# Side-chain swaps in a nanobody against ferrous iron transport protein A

The surface this nanobody covered was a patch of beta strands and adjoining loops on ferrous iron transport protein A from Pseudomonadota. It mixed small hydrophobic residues with acidic side chains and several arginines.

Target sequence: MKTTLKEFAVGDNGRVLGFQGGGGTYRRKLLSMGITPGVALEVVRVAPLGDPVEIRVRGTSVSLRRDEAAVLEVERI

Starting nanobody: QLQLVESGGGLVQAGGSMRLSCAASRNDGILFMGWHRQAPGKQRELVAKIGNARIDYADSVKGRFTISRDNTKNTVYLQMNSLKVEDTAVYYCAAREYFGPGFYWGQGTQVTVSS

Here is the predicted structure of the unmutated complex.
């Protein structure tokens, strides 16, 4: 079921399905950080206001701002 | 390819303790690891899961079992205390990688709890 990282709690796992609307200006940055369709991730920290969200992907921690995280389409795993 | 080797199973009296170990052939690329178990005639069920930010336990084992990870040895442990006859099962180490459709599984180790 397709969703976004907004609904994820610390410790939840997901798989990247793609980018909403192709990802816009954030697509290239996200791809360069290893956030590609098919990759699994873990949410490891969410700041008190929901921004930023830190995820672990490909063995590396990546911090995403709200607008960056919003373009990721994910499914829970 | 990732390989998982369990050890530590056997026979134990109810109320006793046992520690299972699972050695992975590598530690890179692994999203999370865990333990599942399958009793005769039952479906395989999650016992414990260890990720980077959270550990999860089945309700039936909370407070009695502890999962831990030693990344320097690529090994995950399951410490099982206050064992009950209903804990009798084949215990499987499981791992999920960042890529791939499912789990890697060990061969399983039998745990038998006698009254």
């Amino acid at each position: 079921m397709k969703t976004t990282l907004k609904e994820f709690a610390v410790g939840d796992n997901g798989r990247v399905l793609g980018f909403q609307g192709g990802g816009g200006t954030y697509r290239r940055k996200l791809l360069s950080m290893g956030i590609t369709p098919g990759v699994a991730l873990e949410v490891v920290r969410v700041a008190p206001l929901g921004d930023p969200v830190e995820i672990r992907v490909r063995g590396t921690s990546v911090s995403l701002r709200r607008d960056e995280a919003a373009v990721l389409e994910v499914e829970r795993i | 390819q990732l390989q998982l080797v369990e050890s530590g199973g056997g026979l134990v009296q109810a109320g006793g303790s046992m520690r299972l170990s699972c050695a992975a052939s590598r530690n890179d690329g692994i999203l999370f690891m865990g333990w599942h178990r399958q009793a005769p005639g039952k479906q395989r069920e999650l016992v414990a899961k260890i990720g980077n930010a959270r550990i999860d336990y089945a309700d039936s084992v909370k407070g009695r079992f502890t999962i831990s990870r030693d990344n320097t040895k690529n090994t995950v442990y399951l410490q099982m205390n206050s064992l009950k006859v209903e804990d009798t099962a084949v215990y499987y180490c499981a791992a999920r990688e960042y890529f791939g459709p499912g789990f890697y599984w060990g061969q399983g180790t039998q745990v038998t709890v006698s009254s």

Each mutant carried one swap in the nanobody and was compared with the parent sequence, meaning the best design up to that point. Numbering runs sequentially along each chain, without an antibody scheme. All structures and binding effects here were computed, and only experiments could confirm them.

## F99D

In the nanobody's third binding loop, CDR3, F99 lay against target G38, V39 and R58. Swapping it for aspartate was predicted to be helpful. D99 formed a salt bridge with target R58, suggesting that an opposite charge suited this arginine better than a hydrophobic ring did. Nanobody L31 also gained contact with target E42, and the mutant became the parent sequence.

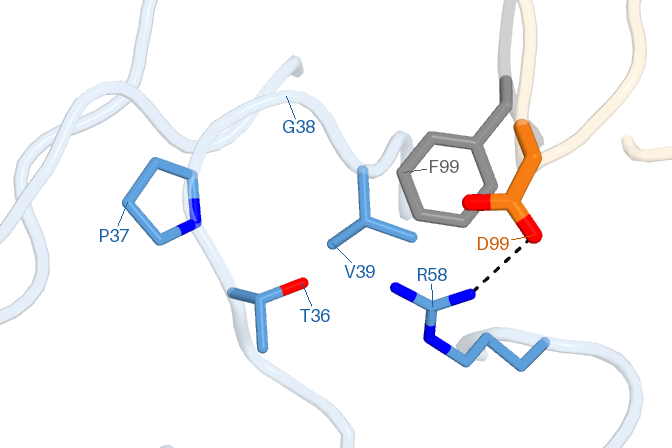
F99D beside target G38, V39 and R58, with the old side chain gray, the new one orange and target residues blue. Each close-up shows one of several predicted models, with close polar atoms joined by dashes; the text follows the consensus of the predictions, so the two can differ.

## Y98H

Next door, Y98 shared a backbone-to-backbone hydrogen bond with target A40 and rested on target V57, R58 and G59. Histidine here was predicted to be very harmful. No reliable bound arrangement emerged, perhaps because the smaller, more polar ring could not cover the same surface.

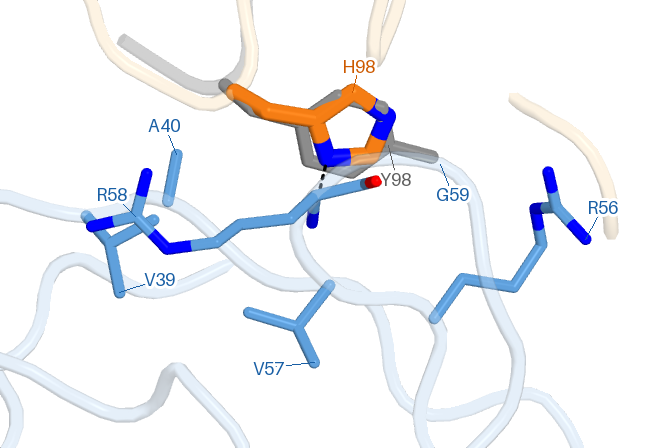
Y98H with target A40, V57, R58 and G59.

## R96Y

R96 in CDR3 touched target I77 and sat near another positive charge, target R15. A swap to tyrosine was predicted to be helpful. Y96 hydrogen-bonded to target R15 and lay against R15, A40 and I77, probably replacing repulsion with a favorable fit. It joined D99 in the parent sequence.

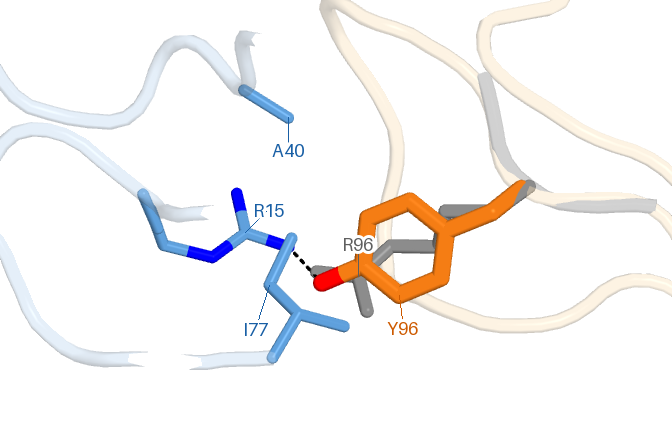
R96Y with target R15, A40 and I77.

## Y98I

Isoleucine replaced nanobody Y98, which now spanned target R56 through G59 while keeping its bond to A40. The predicted effect was severely harmful. The complex could not be modelled with confidence, hinting that a branched hydrophobic group was no substitute for a broad, flat ring.

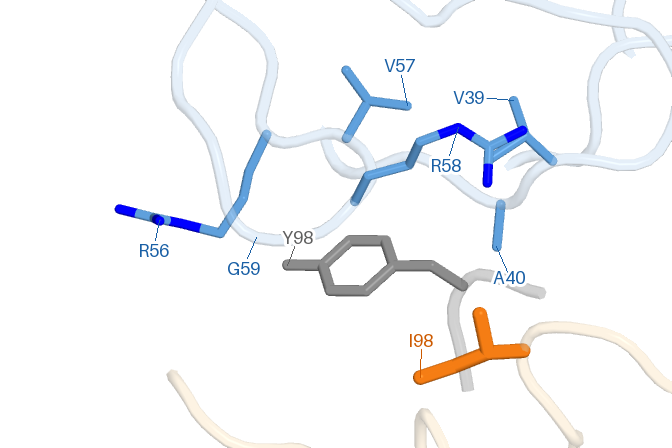
Y98I with target A40 and R56 through G59.

## Y98Q

The same tyrosine, lying across target R56 through G59, was swapped for glutamine. This was also predicted to be very harmful, and the nanobody's placement became uncertain. Glutamine has the same backbone groups for bonding to target A40, so the tyrosine side chain was probably what held them in position.

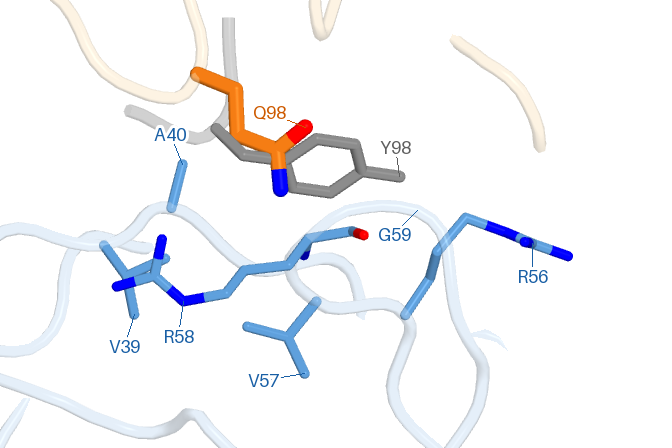
Y98Q with target V39, A40 and R56 through G59.

## G100D

G100 in CDR3 only grazed target R15. Aspartate in its place was predicted to be strongly harmful. D100 found no lasting partner, and although nanobody Y98 gained a hydrogen bond to target R56, nanobody L31 lost contact with target E42. Glycine allows unusual backbone angles, which the loop may have needed.

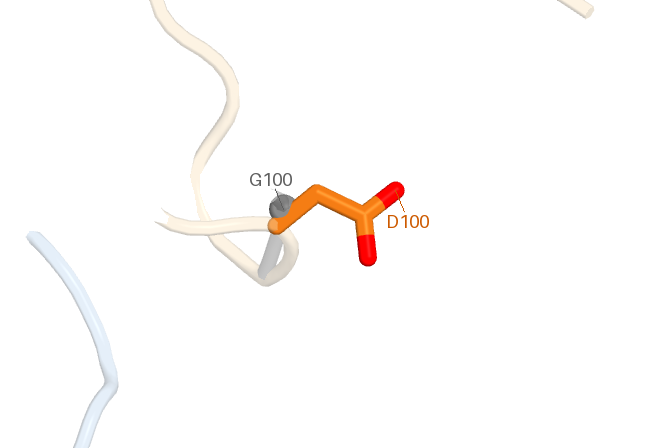
G100D, with no target residue near enough to be drawn.

## R54H

In CDR2, R54 hydrogen-bonded to the backbone of target V10, touched G11 and formed a salt bridge with D12. The histidine mutant was predicted to be very harmful to binding. It gave no dependable complex, plausibly because histidine is shorter than arginine and usually uncharged.

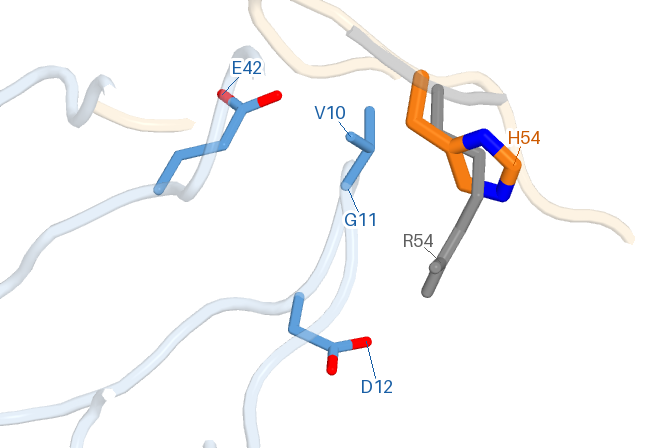
R54H with target V10, G11 and D12.

## Y96Q

Glutamine replaced nanobody Y96, which hydrogen-bonded to target R15 and leaned on R15, A40 and I77. The swap was predicted to be highly harmful. Q96 kept the hydrogen bond and still touched target A40 and I77, but no longer lay against R15. With so much retained, the ring's broad surface may have been the missing ingredient.

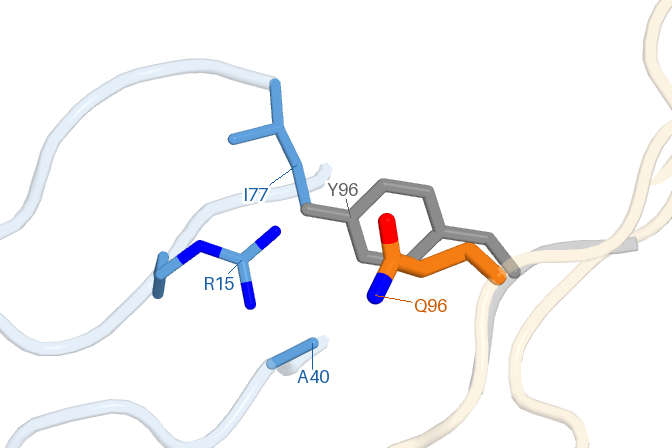
Y96Q with target R15, A40 and I77.

## N52E

N52 in CDR2 hydrogen-bonded to target E42 through both backbone and side chain, and touched target R56. Glutamate was predicted to be helpful here. E52 gave up the side-chain bond but kept the backbone one, contacted target V44 and formed a salt bridge with target R56, the likely source of the gain. Nanobody D99 also settled against target R58. The swap was carried into the parent sequence.

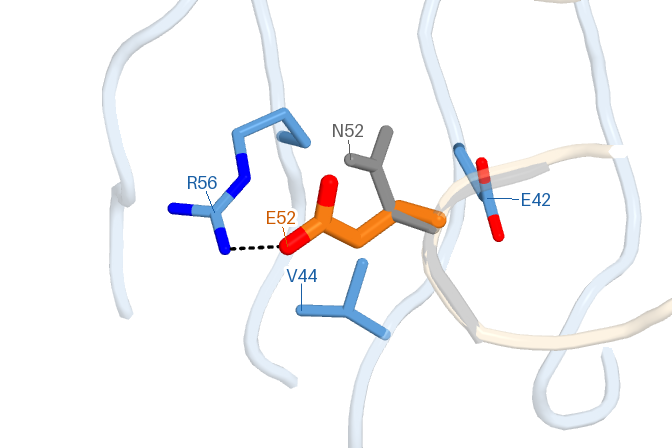
N52E with target E42, V44 and R56.

## L31F

L31 in CDR1 nestled among target N13, A40, L41 and E42. Changing it to phenylalanine was predicted to be very harmful. No trustworthy bound structure resulted, possibly because the rigid ring did not fit a space that suited leucine.

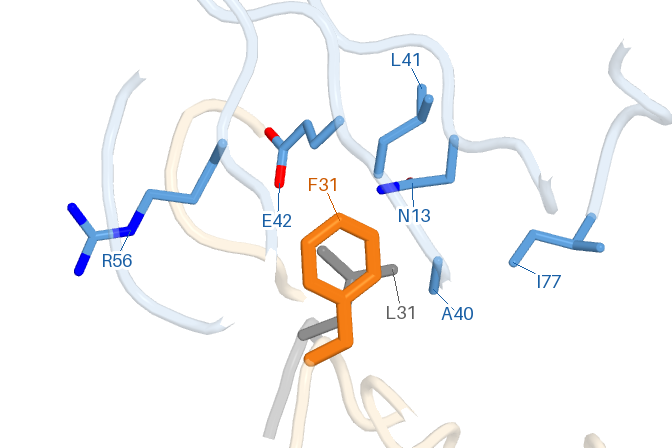
L31F with target N13, A40, L41 and E42.

## R54L

Leucine took the place of nanobody R54, the partner of target V10, G11 and D12. The prediction was a strongly harmful change, with the binding geometry left unresolved. Like histidine, leucine probably lacked the reach and charge that this polar spot favored.

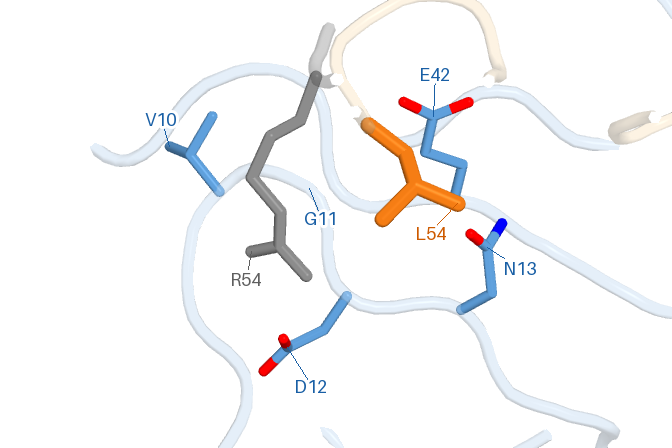
R54L with target V10, G11 and D12.

## Y96M

In the parent sequence, Y96 now hydrogen-bonded to target R15 and touched A40 and I77. Methionine was predicted to be very harmful. M96 reached only target I77, while nanobody L31 lost target N13 and E42, and nanobody F32 lost target I77. Together with the glutamine mutant, this suggested that tyrosine's ring and hydroxyl worked as a pair.

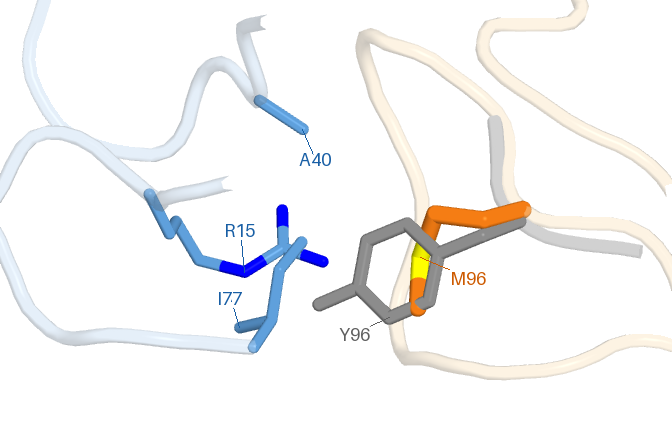
Y96M with target R15, A40 and I77.

## D56N

Nanobody D56, in CDR2, had no consistent contact with the target. Its swap to asparagine was predicted to be severely harmful. N56 merely brushed target G11, but nanobody R54 lost its salt bridge to target D12, and nanobody L31 lost target N13 and E42. The aspartate's charge may have helped indirectly by positioning R54.

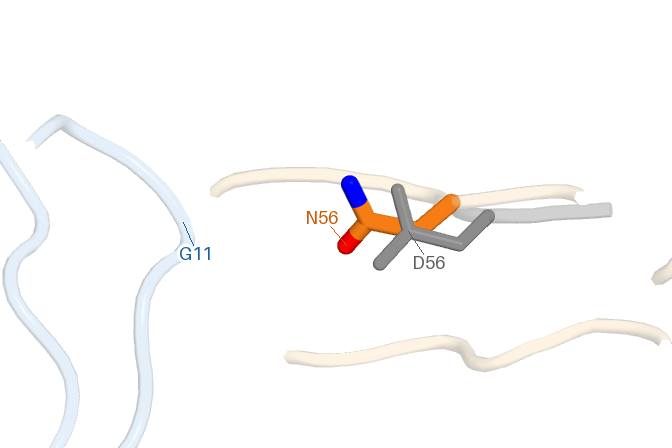
D56N with target G11.

## L31P

Proline replaced nanobody L31 at its seat on target N13, A40, L41 and E42. This was predicted to be highly harmful, and no convincing complex formed in the model. Proline offers less reach and restricts the backbone, either of which could have spoiled the fit.

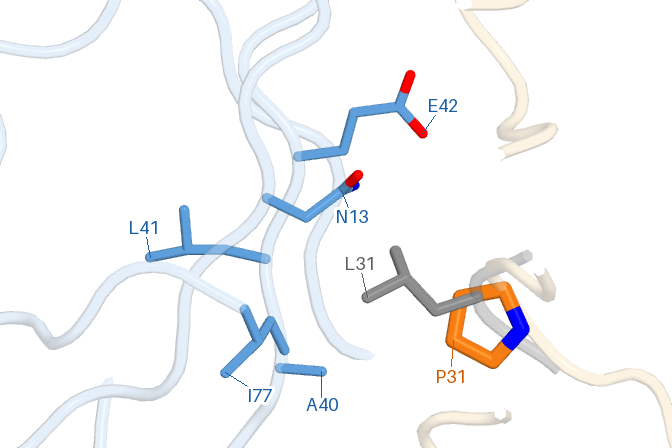
L31P with target N13, A40, L41 and E42.

## Y98R

Nanobody Y98, bonded to target A40 and covering R56 through G59, was swapped for arginine. A very harmful effect was predicted, with no well-defined bound position. Repulsion from target R56 and R58 may have contributed, but losing tyrosine's shape would better explain all the swaps tried here.

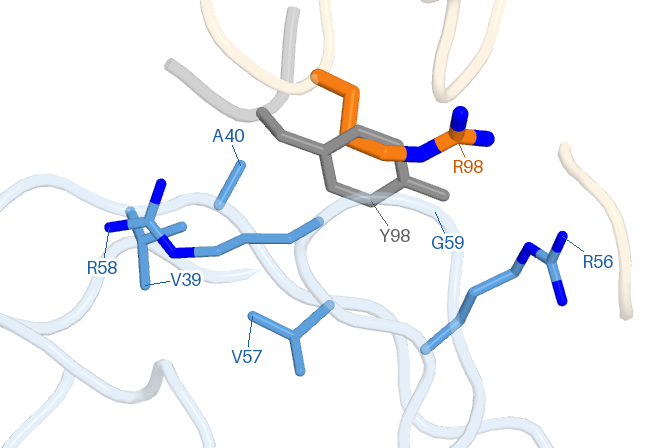
Y98R with target A40 and R56 through G59.

## E52K

Nanobody E52 had a backbone bond to target E42, a contact with V44 and a salt bridge to R56. Reversing its charge with lysine was predicted to be harmful. K52 kept the backbone bond and touched target V44 and R56, but placed a positive charge beside that arginine. Attraction had probably turned into repulsion, and the parent sequence kept E52.

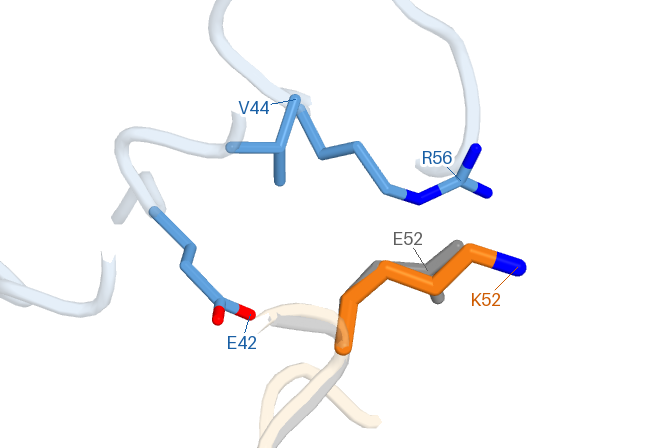
E52K with target E42, V44 and R56.

## N52E, R96Y and F99D together

The best design in the series combined N52E, R96Y and F99D. Its predicted binding ranked far above that of the starting nanobody, and its interface was modelled with confidence.

Final sequence: QLQLVESGGGLVQAGGSMRLSCAASRNDGILFMGWHRQAPGKQRELVAKIGEARIDYADSVKGRFTISRDNTKNTVYLQMNSLKVEDTAVYYCAAYEYDGPGFYWGQGTQVTVSS

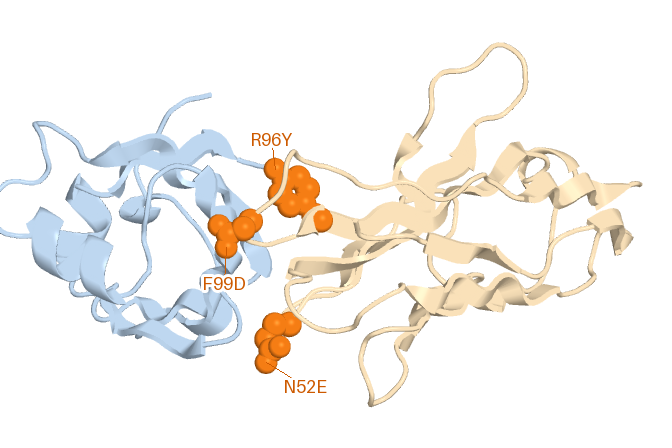
The whole final complex, with the target pale blue, the nanobody pale orange and the side chains of N52E, R96Y and F99D as orange spheres.

## What this target wants from a binder

The predictions favored a complementary partner for each of three target arginines: glutamate at nanobody position 52 for R56, aspartate at 99 for R58, and tyrosine at 96 for R15. Target D12 called for the reverse pairing, a long, positive arginine at nanobody position 54.

Shape appeared to matter too. The favored nanobody kept leucine at 31 against target N13 and A40 through E42, and tyrosine at 98 across target R56 through G59. Backbone hydrogen bonds tied nanobody positions 52 and 53 to target E42, and 98 to target A40. Nanobody F32 and K49 also met target N13, though neither was varied.

The predictions argued against positive charges at nanobody positions 52 and 96, against trading either interface tyrosine for a smaller or more flexible residue, and against reshaping L31 or shortening R54. They also favored leaving nanobody D56 and G100 alone, since residues that hardly meet the target may still hold the binding loops in place.